# Side-chain changes in a minibinder against a putative Exiguobacterium acetyltransferase

A lone phenylalanine, set among leucines, isoleucines and a few polar residues, distinguished the site studied on a putative GNAT family N-acetyltransferase from an unclassified Exiguobacterium. A script chose mutations in a 93-residue minibinder, each time starting from the running best. All structures and binding outcomes were computed, and none was measured.

Target sequence: MQIQEPLIQHFSQLTKLYEEYLMFYNIRKPEKEISSFIQARILRRESLVWICIDDQNDEVLGFVNVYPHFSTLTLGSVWILNDLFVKESGRGKGIGKALILKVLEEATKQEIRSVHLETHHENHAAQKLYHSLNFKLNRHFLHYDYSV

Starting binder: GLSDEFRDALRYLVRMYGKRYLDVLYDIFLNDDLDDDDIAKELRRRFPNAPDDFIKDVQYLVGYFREEKAKAGGGADEVDDELDALVEELKRQ

Computed backbone of the complex, before any changes:
């Protein structure tokens, strides 16, 4: 198993994984729309993506997507770990944890102030994983949404 | 013309592998007769240590470029001119 930034040759498989990820949330989009969105984000460095590749067959087994952001309160860069997905055939092998650890390693190298994420309040497995990796629940801010 | 998607992909390739390959890439993109094996041979002839992943990415990008020229029809020369301009821009960076 190898974790790396996606190469151009990986974009087709990555698009398929994003399609599976969206379907998990009951979101169906045309493949071209998914591909265009993802490629634009990666190629322009608006998102930072790492993929897990099976060394034996070059299969992309999972991805993590990070959106760079800023914190005015610390006058520094922060990262939003926005998406994490592991292909069904890759589950139970520690790939999700390895992808998160890669993000934390890179955040440290680049002197990123903090890594933020959200998870569903009923997703107890994800909550346990993040606790085991020393993520702490933020109790100081509320998240508000407005639909346009 | 040459799409923003292709321009961004070439910039990404240069970011990943460096700009030492730009002249050979320009020659490869303009030669419509090269198949994937020909592309690999030409890259290795000029750069014997060129990574296999780089060669694979170039083969993908040649496909994109040929689609751009096909869509352009009578504007294929403009696509080639825009490629030349982009390659020269990247060399200066």
């Amino acid at each position: 198993m190898q974790i790396q930034e996606p190469l151009i040759q990986h974009f087709s498989q990555l698009t398929k994984l994003y399609e599976e990820y969206l379907m998990f949330y009951n979101i169906r989009k045309p493949e071209k729309e998914i591909s265009s969105f993802i490629q634009a984000r990666i190629l322009r460095r608006e998102s930072l993506v790492w993929i897990c590749i099976d060394d034996q067959n070059d299969e992309v087994l999972g991805f993590v997507n990070v959106y760079p952001h800023f914190s005015t309160l610390t006058l520094g860069s922060v990262w939003i770990l926005n998406d994490l997905f592991v292909k069904e055939s890759g589950r139970g092998k520690g790939i999700g944890k390895a992808l998160i650890l890669k993000v934390l390693e890179e955040a440290t190298k680049q002197e990123i102030r903090s890594v933020h994420l959200e998870t569903h309040h009923e997703n107890h497995a994800a909550q346990k994983l993040y606790h085991s990796l020393n993520f702490k629940l933020n109790r100081h801010f509320l998240h508000y949404d407005y639909s346009v | 013309g040459l799409s923003d998607e292709f321009r961004d992909a070439l910039r990404y390739l240069v970011r990943m592998y460096g700009k030492r390959y730009l002249d050979v890439l320009y020659d490869i993109f303009l030669n419509d007769d090269l198949d994937d094996d020909d592309i690999a041979k030409e890259l290795r002839r000029r750069f014997p240590n060129a990574p296999d992943d780089f060669i694979k990415d170039v083969q993908y990008l040649v496909g994109y470029f040929r689609e751009e020229k096909a869509k352009a029809g009578g504007g294929a020369d403009e696509v080639d001119d825009e490629l030349d301009a982009l390659v020269e821009e990247l060399k200066r960076q």

The target's Ile8, Gln9, Phe11, Gln39, Ile42 and Leu43 lay in helices, and its Glu5, Leu7 and Arg45 in loops. The binder faced them with helices 1 and 4.

## 1. Y17F and K56Q

The binder's Tyr17, in helix 1, grazed target Leu7, while Lys56, in helix 4, lay against target Gln9 and formed a salt bridge with Asp58. The predicted verdict on Y17F with K56Q was an impaired binder, and both were dropped.

Phe17 packed against Leu7, as did binder Asp57, and Gln56 stayed on Gln9. However, the salt bridge disappeared, and binder Tyr12 and Leu13 left target Ile8. Either loss might have contributed.

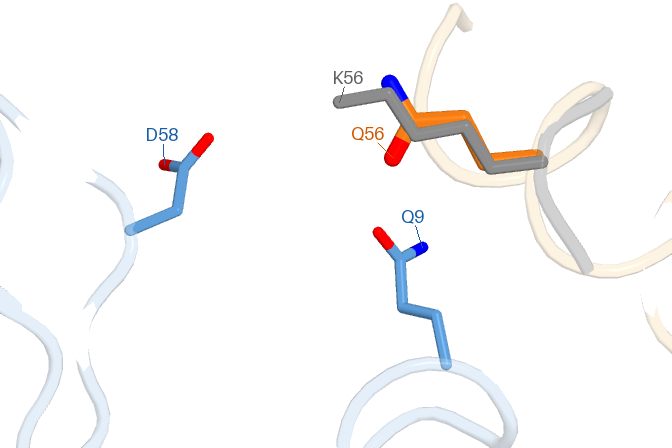
K56Q near target Gln9 and Asp58, with the old side chain gray, the new one orange and target residues blue. Throughout, dashed lines are the polar contacts of just the one model drawn; the text goes by what most predictions agree on, which may be fewer bonds.

## 2. L61N

Binder Leu61, in helix 4, had no consistent contact with the target. By the model's reckoning, the L61N variant was a far weaker binder than the running best, and it was discarded.

No reliable pose emerged. The leucine may have supported the binder's own packing or a nonpolar rim of the interface, roles poorly suited to a polar amide.

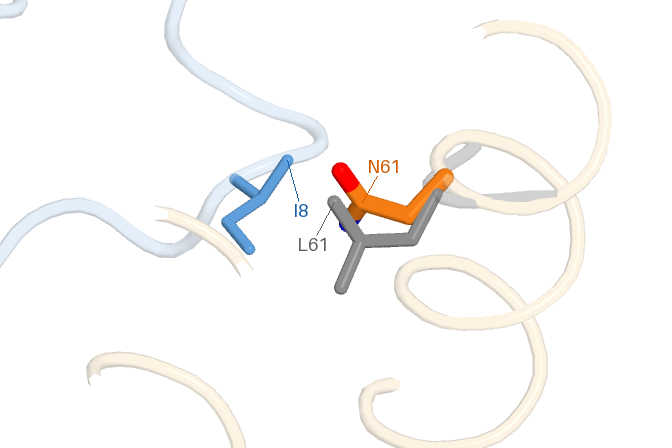
L61N laid onto the earlier pose, near target Ile8.

## 3. Y12F and L61D

Binder Tyr12, in helix 1, hydrogen-bonded to the backbone of target Pro6 and packed against Ile8, Phe11, Ile42 and Leu43, while Leu61 lacked a steady partner. With Y12F and L61D in place, the binder was predicted to fall far short of the running best, which was retained.

The complex could not be placed with confidence. Given the asparagine result, a charge at position 61 was a plausible cause, leaving the effect of the missing tyrosine hydroxyl unknown.

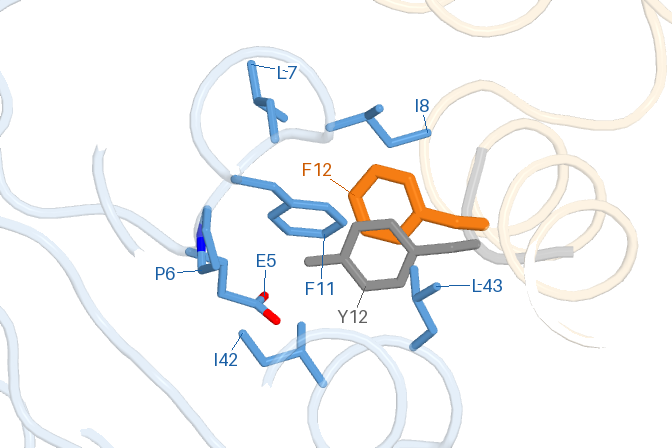
Y12F laid onto the earlier pose, among target Glu5, Pro6, Leu7, Ile8, Phe11, Ile42 and Leu43.

## 4. V24A

Binder Val24 sat in helix 2, without sustained target contact. V24A was computed to be roughly neutral for binding and was not adopted.

Ala24 likewise stayed clear of the target, which probably explained the tolerance. Binder Tyr12 lost its contact with target Ile8 at no evident cost.

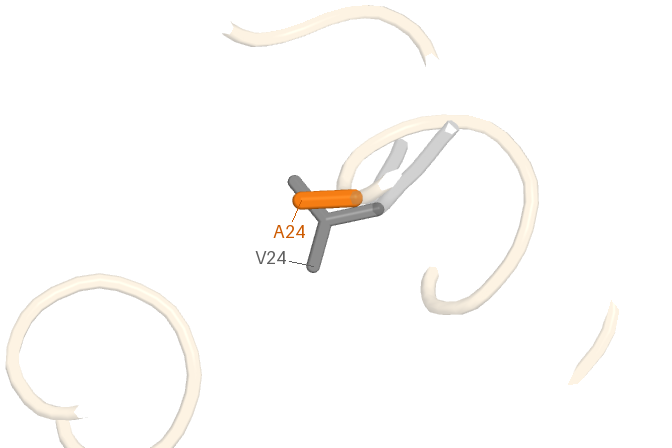
V24A, with no target residue close enough to be drawn.

## 5. D53S

Binder Asp53, in helix 4, rested against target Leu7 and made a backbone hydrogen bond to Gln9. The expectation from the model was that D53S left binding about unchanged, so the aspartate stayed.

Ser53 kept the hydrogen bond but no longer reached Leu7. Three other binder–target pairs also separated: Asp8–Leu43, Tyr12–Ile8 and the Lys56–Asp58 salt bridge. That bridge therefore seemed dispensable here.

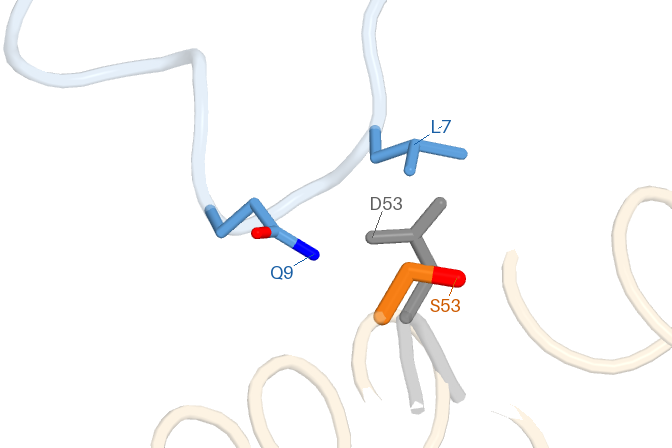
D53S beside target Leu7 and Gln9.

## 6. Y12I

Y12I replaced the binder tyrosine that bonded to target Pro6 and spanned Ile8, Phe11, Ile42 and Leu43. The prediction was an essentially equivalent binder, and the running best stood.

The pose shifted. Ile12 packed against target Ile8, Phe11 and Gln39, while binder Arg15 reached Leu43 and Met16 reached both Ile8 and Leu43. Binder Asp8 lost Leu43 and its salt bridge to target Arg44, and Arg15 moved away from the like-charged target Arg45. New packing and reduced repulsion may have balanced the losses.

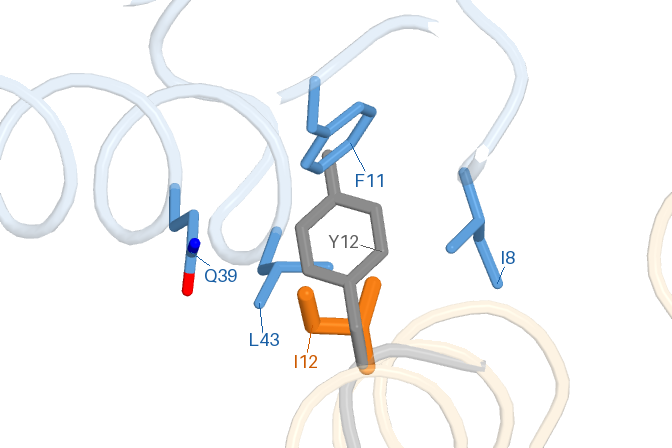
Y12I with target Ile8, Phe11, Gln39 and Leu43, the old binder laid onto the new pose.

## 7. D53E, Y60R and L61M

In binder helix 4, Asp53 met target Leu7 and Gln9, Tyr60 lay against Gln9, and Leu61 had no regular contact. The model rated the variant with D53E, Y60R and L61M a much weaker binder than the running best, and it was set aside.

No dependable pose was found. A longer acid, an arginine replacing a ring, or the loss of leucine's shape could each have unsettled this face of the helix.

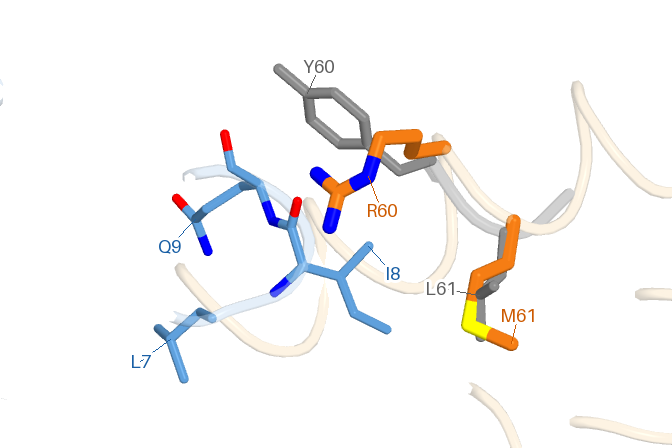
Y60R and L61M laid onto the earlier pose, near target Leu7, Ile8 and Gln9.

## 8. Y12W

Y12W enlarged the binder ring that touched target Pro6, Ile8, Phe11, Ile42 and Leu43. With tryptophan in place, the binder was predicted to underperform the running best, and tyrosine was kept.

Trp12 preserved the Pro6 hydrogen bond and packed against Ile42, Leu43 and Arg45, but lost Ile8 and Phe11. Binder Met16 gained target Leu7. The indole was probably too bulky to settle against the Ile8 and Phe11 side of the patch.

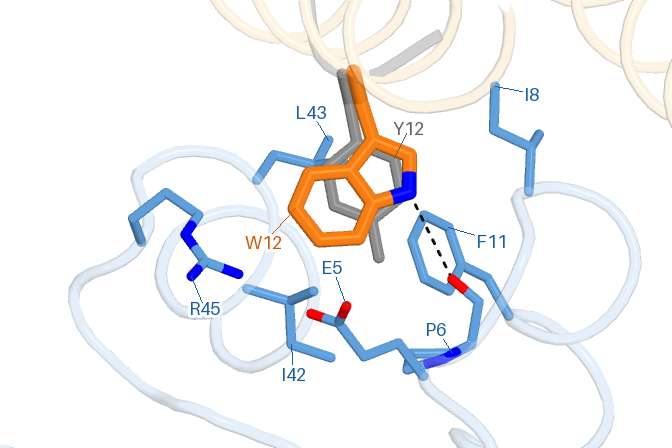
Y12W among target Glu5, Pro6, Ile8, Phe11, Ile42, Leu43 and Arg45.

## 9. A9D and F47H

Binder Ala9, in helix 1, only brushed target Ile8 and Leu43, and Phe47, in a loop, made no lasting contact. A9D with F47H was computed to be strongly stabilizing for binding, and this design became the running best.

In a shifted pose, Asp9 packed against Ile8, while His47 remained off the interface. Binder Tyr12 gained target Gln39, and binder Arg15 and Met16 gained Leu43. Tyr12 gave up its Pro6 hydrogen bond, and binder Asp8 left target Leu43 and Arg44. An aspartate is an unlikely partner for isoleucine, so the benefit may have come from the repositioning. Neither mutation was tested alone.

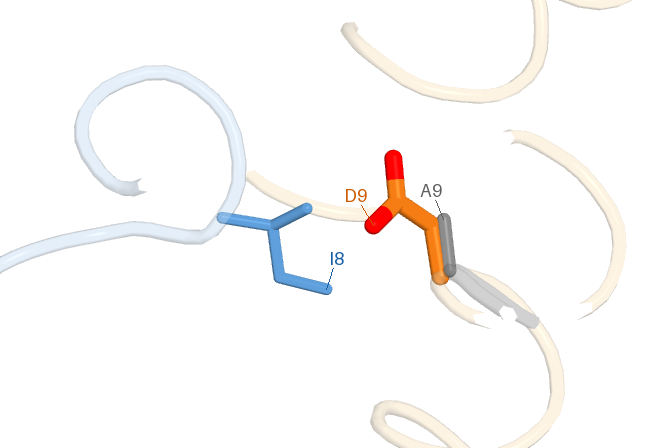
A9D beside target Ile8, the old binder laid onto the new pose.

## 10. D9E and Y12F

Binder Asp9 now touched target Ile8, and Tyr12 covered Ile8, Phe11, Gln39 and Leu43. Together, D9E and Y12F were expected to weaken binding greatly, and neither was carried forward.

Both new side chains kept the same partners, and binder Asp57 gained a hydrogen bond to the backbone of target Gln9. Yet binder Leu13 and Leu61, which both touched Ile8 in the running best, lost it. The longer glutamate may have crowded them away, although its effect was not isolated.

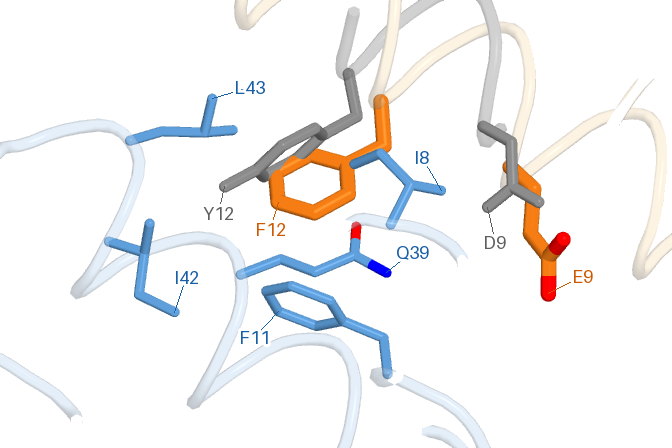
Y12F and D9E with target Ile8, Phe11, Gln39, Ile42 and Leu43.

## 11. Y12L, M16R and Y60V

Binder Tyr12 covered target Ile8, Phe11, Gln39 and Leu43, Met16 touched Leu43, and Tyr60 lay over Ile8 and Gln9. Y12L, M16R and Y60V gave a severely impaired binder in the prediction, and were rejected.

The model offered no trustworthy pose. Shrinking two rings while putting a charge beside Leu43 plausibly removed too much nonpolar surface.

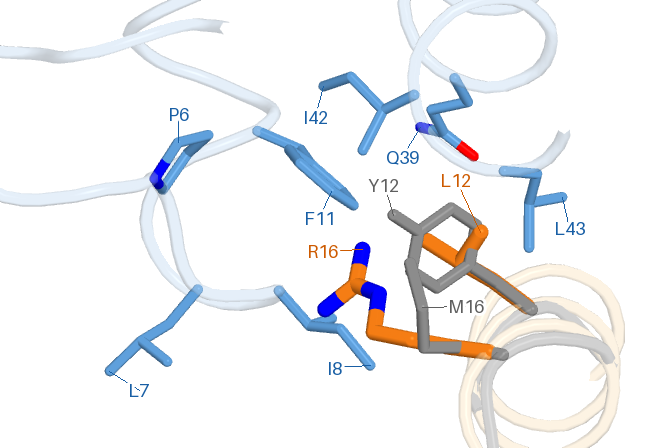
Y12L and M16R laid onto the earlier pose, near target Pro6, Leu7, Ile8, Phe11, Gln39, Ile42 and Leu43.

## 12. L13A and K56R

Binder Leu13, in helix 1, packed against target Ile8, and Lys56 now lay against Leu7. As modelled, the variant with L13A and K56R was a weaker binder than the running best, which remained unchanged.

Arg56 held on to Leu7, but Ala13 scarcely reached Ile8, and binder Leu61 lost it too. Thinner packing around Ile8 was the likelier explanation, though the arginine could not be excluded.

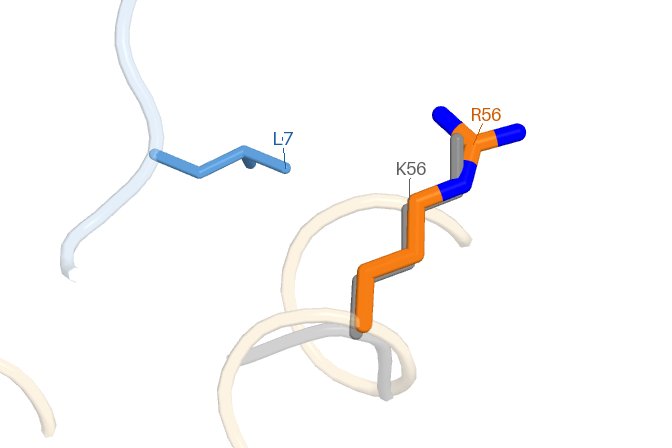
K56R beside target Leu7.

## 13. D9T, R15L and D57E

Binder Asp9 touched target Ile8 and Arg15 touched Leu43, while Asp57, in helix 4, packed against Leu7 and Ile8 and hydrogen-bonded to the Ile8 backbone. With D9T, R15L and D57E in place, predicted binding fell far below that of the running best, and all three were abandoned.

The pose was uncertain. An extra methylene at position 57 could have misplaced the carboxylate, but either helix 1 mutation might also have been responsible.

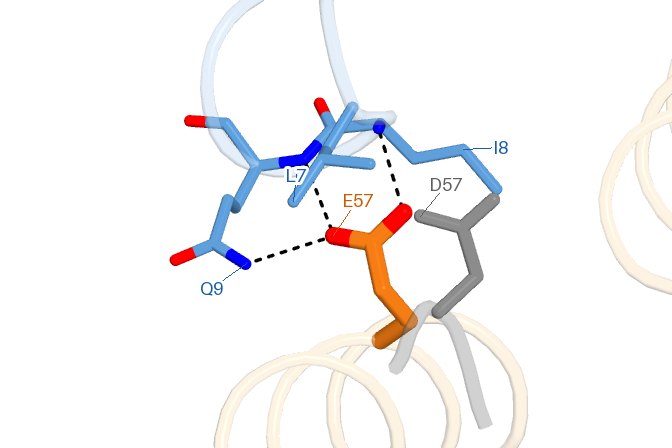
D57E near target Leu7, Ile8 and Gln9.

## 14. D53N

Binder Asp53 touched only target Leu7 in this pose. D53N was computed to stabilize binding and joined the running best.

Asn53 made the same contact, so the contacts alone did not explain the gain. A neutral amide may have suited the surroundings of Leu7 and the acidic target Glu5. Serine, also uncharged, had brought no gain in the earlier pose but had lost Leu7, suggesting that reach mattered too.

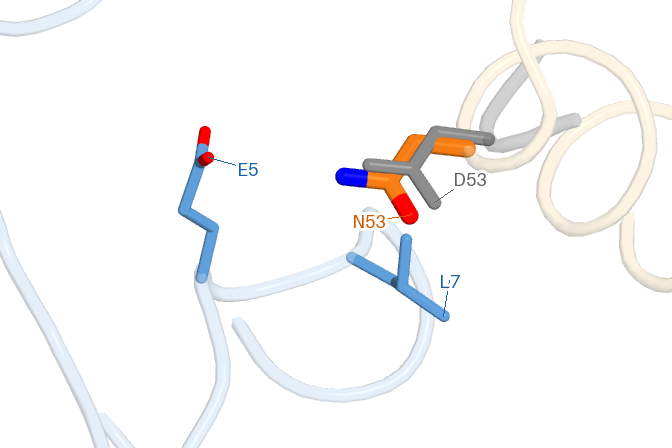
D53N near target Glu5 and Leu7.

## 15. Y12F, R15G and M16Y

Along binder helix 1, Tyr12 met target Ile8, Phe11, Gln39 and Leu43, Arg15 met Leu43, and Met16 met Leu43 and Arg45. Y12F, R15G and M16Y were jointly expected to strengthen binding, and all entered the running best.

Phe12 added Ile42 to the tyrosine's partners. Gly15 hardly touched Leu43, but Tyr16 packed against Ile42, Leu43 and Arg45 and made a backbone hydrogen bond to Arg45. The two rings probably covered the nonpolar patch more fully, perhaps using room freed by the arginine, though no mutation could be credited alone. Phenylalanine's tolerance here cast further suspicion on D9E in design 10.

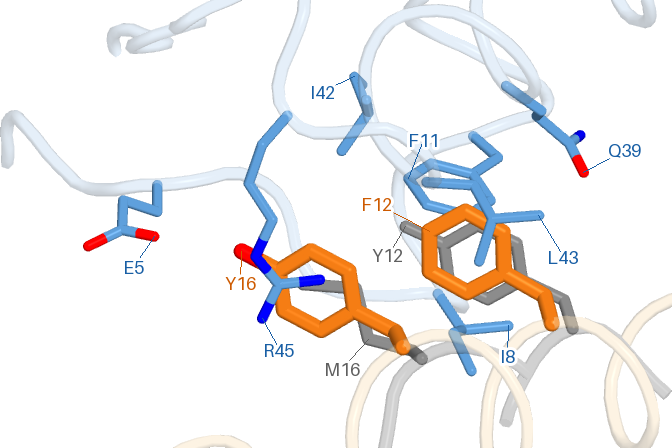
Y12F and M16Y with target Glu5, Ile8, Phe11, Gln39, Ile42, Leu43 and Arg45.

## 16. F12I and N53Y

Binder Phe12 spanned target Ile8, Phe11, Gln39, Ile42 and Leu43, and Asn53 touched Leu7. The computed verdict on F12I with N53Y was a greatly impaired binder, so the running best was kept.

No convincing pose resulted. Because isoleucine had been tolerated at position 12 in the starting binder, either the bulky Tyr53 or the changed surroundings of position 12 might have been at fault.

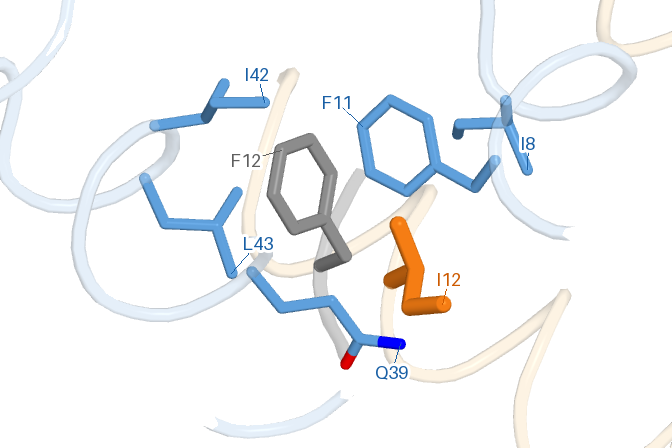
F12I among target Ile8, Phe11, Gln39, Ile42 and Leu43.

## 17. F12M

F12M put a flexible chain in place of the binder ring that contacted target Ile8, Phe11, Gln39, Ile42 and Leu43. The model judged this variant a weaker binder than the running best, and phenylalanine stayed.

Met12 retained Phe11, Ile42 and Leu43 but lost Ile8 and Gln39. It apparently could not span the patch as the broad, rigid ring had.

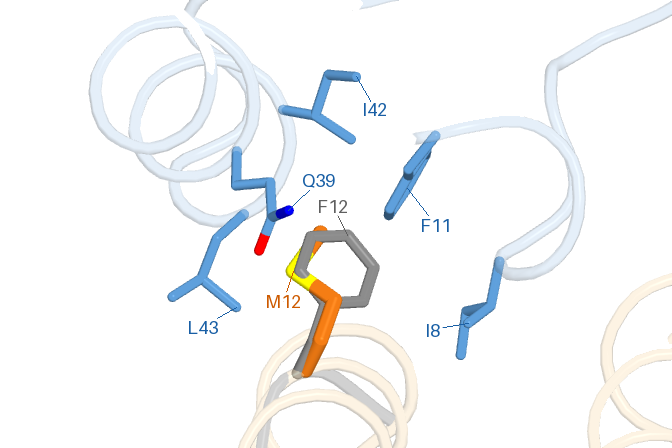
F12M among target Ile8, Phe11, Gln39, Ile42 and Leu43.

## The overall best design

Design 15 was the best overall, carrying A9D, Y12F, R15G, M16Y, F47H and D53N. Its interface was modelled with confidence, and its predicted binding was far better than that of the starting binder.

Final binder: GLSDEFRDDLRFLVGYYGKRYLDVLYDIFLNDDLDDDDIAKELRRRHPNAPDNFIKDVQYLVGYFREEKAKAGGGADEVDDELDALVEELKRQ

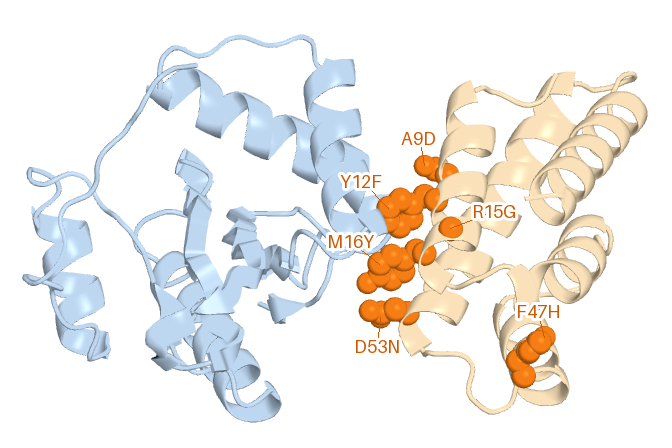
The final complex, with the target pale blue, the binder pale orange and side chains that differ from the start as orange spheres.

## What the predictions favored

The predictions favored close packing around target Ile8 and across the neighbouring patch of Phe11, Ile42 and Leu43. In binder helix 1, this meant a phenylalanine-sized ring at position 12, a tyrosine at 16 reaching towards target Arg45 alongside Gly15, and a short aspartate at 9 and a leucine at 13 against Ile8. Several of these preferences rested on combined mutations.

In binder helix 4, a compact neutral amide was preferred at 53, joining Lys56 against target Leu7. Asp57 bonded to the backbone of target Ile8, Tyr60 covered Ile8 and Gln9, and Leu61 completed the packing around Ile8. The starting salt bridges were not needed in the final pose.

The clearest substitutions to avoid were asparagine at binder position 61 and tryptophan or methionine at 12, each predicted to weaken binding on its own. Longer acids at 9 or 57, a smaller residue at 13, loss of the ring at 60 and a bulky ring at 53 appeared only in unfavorable combinations, and remained suspects rather than established causes.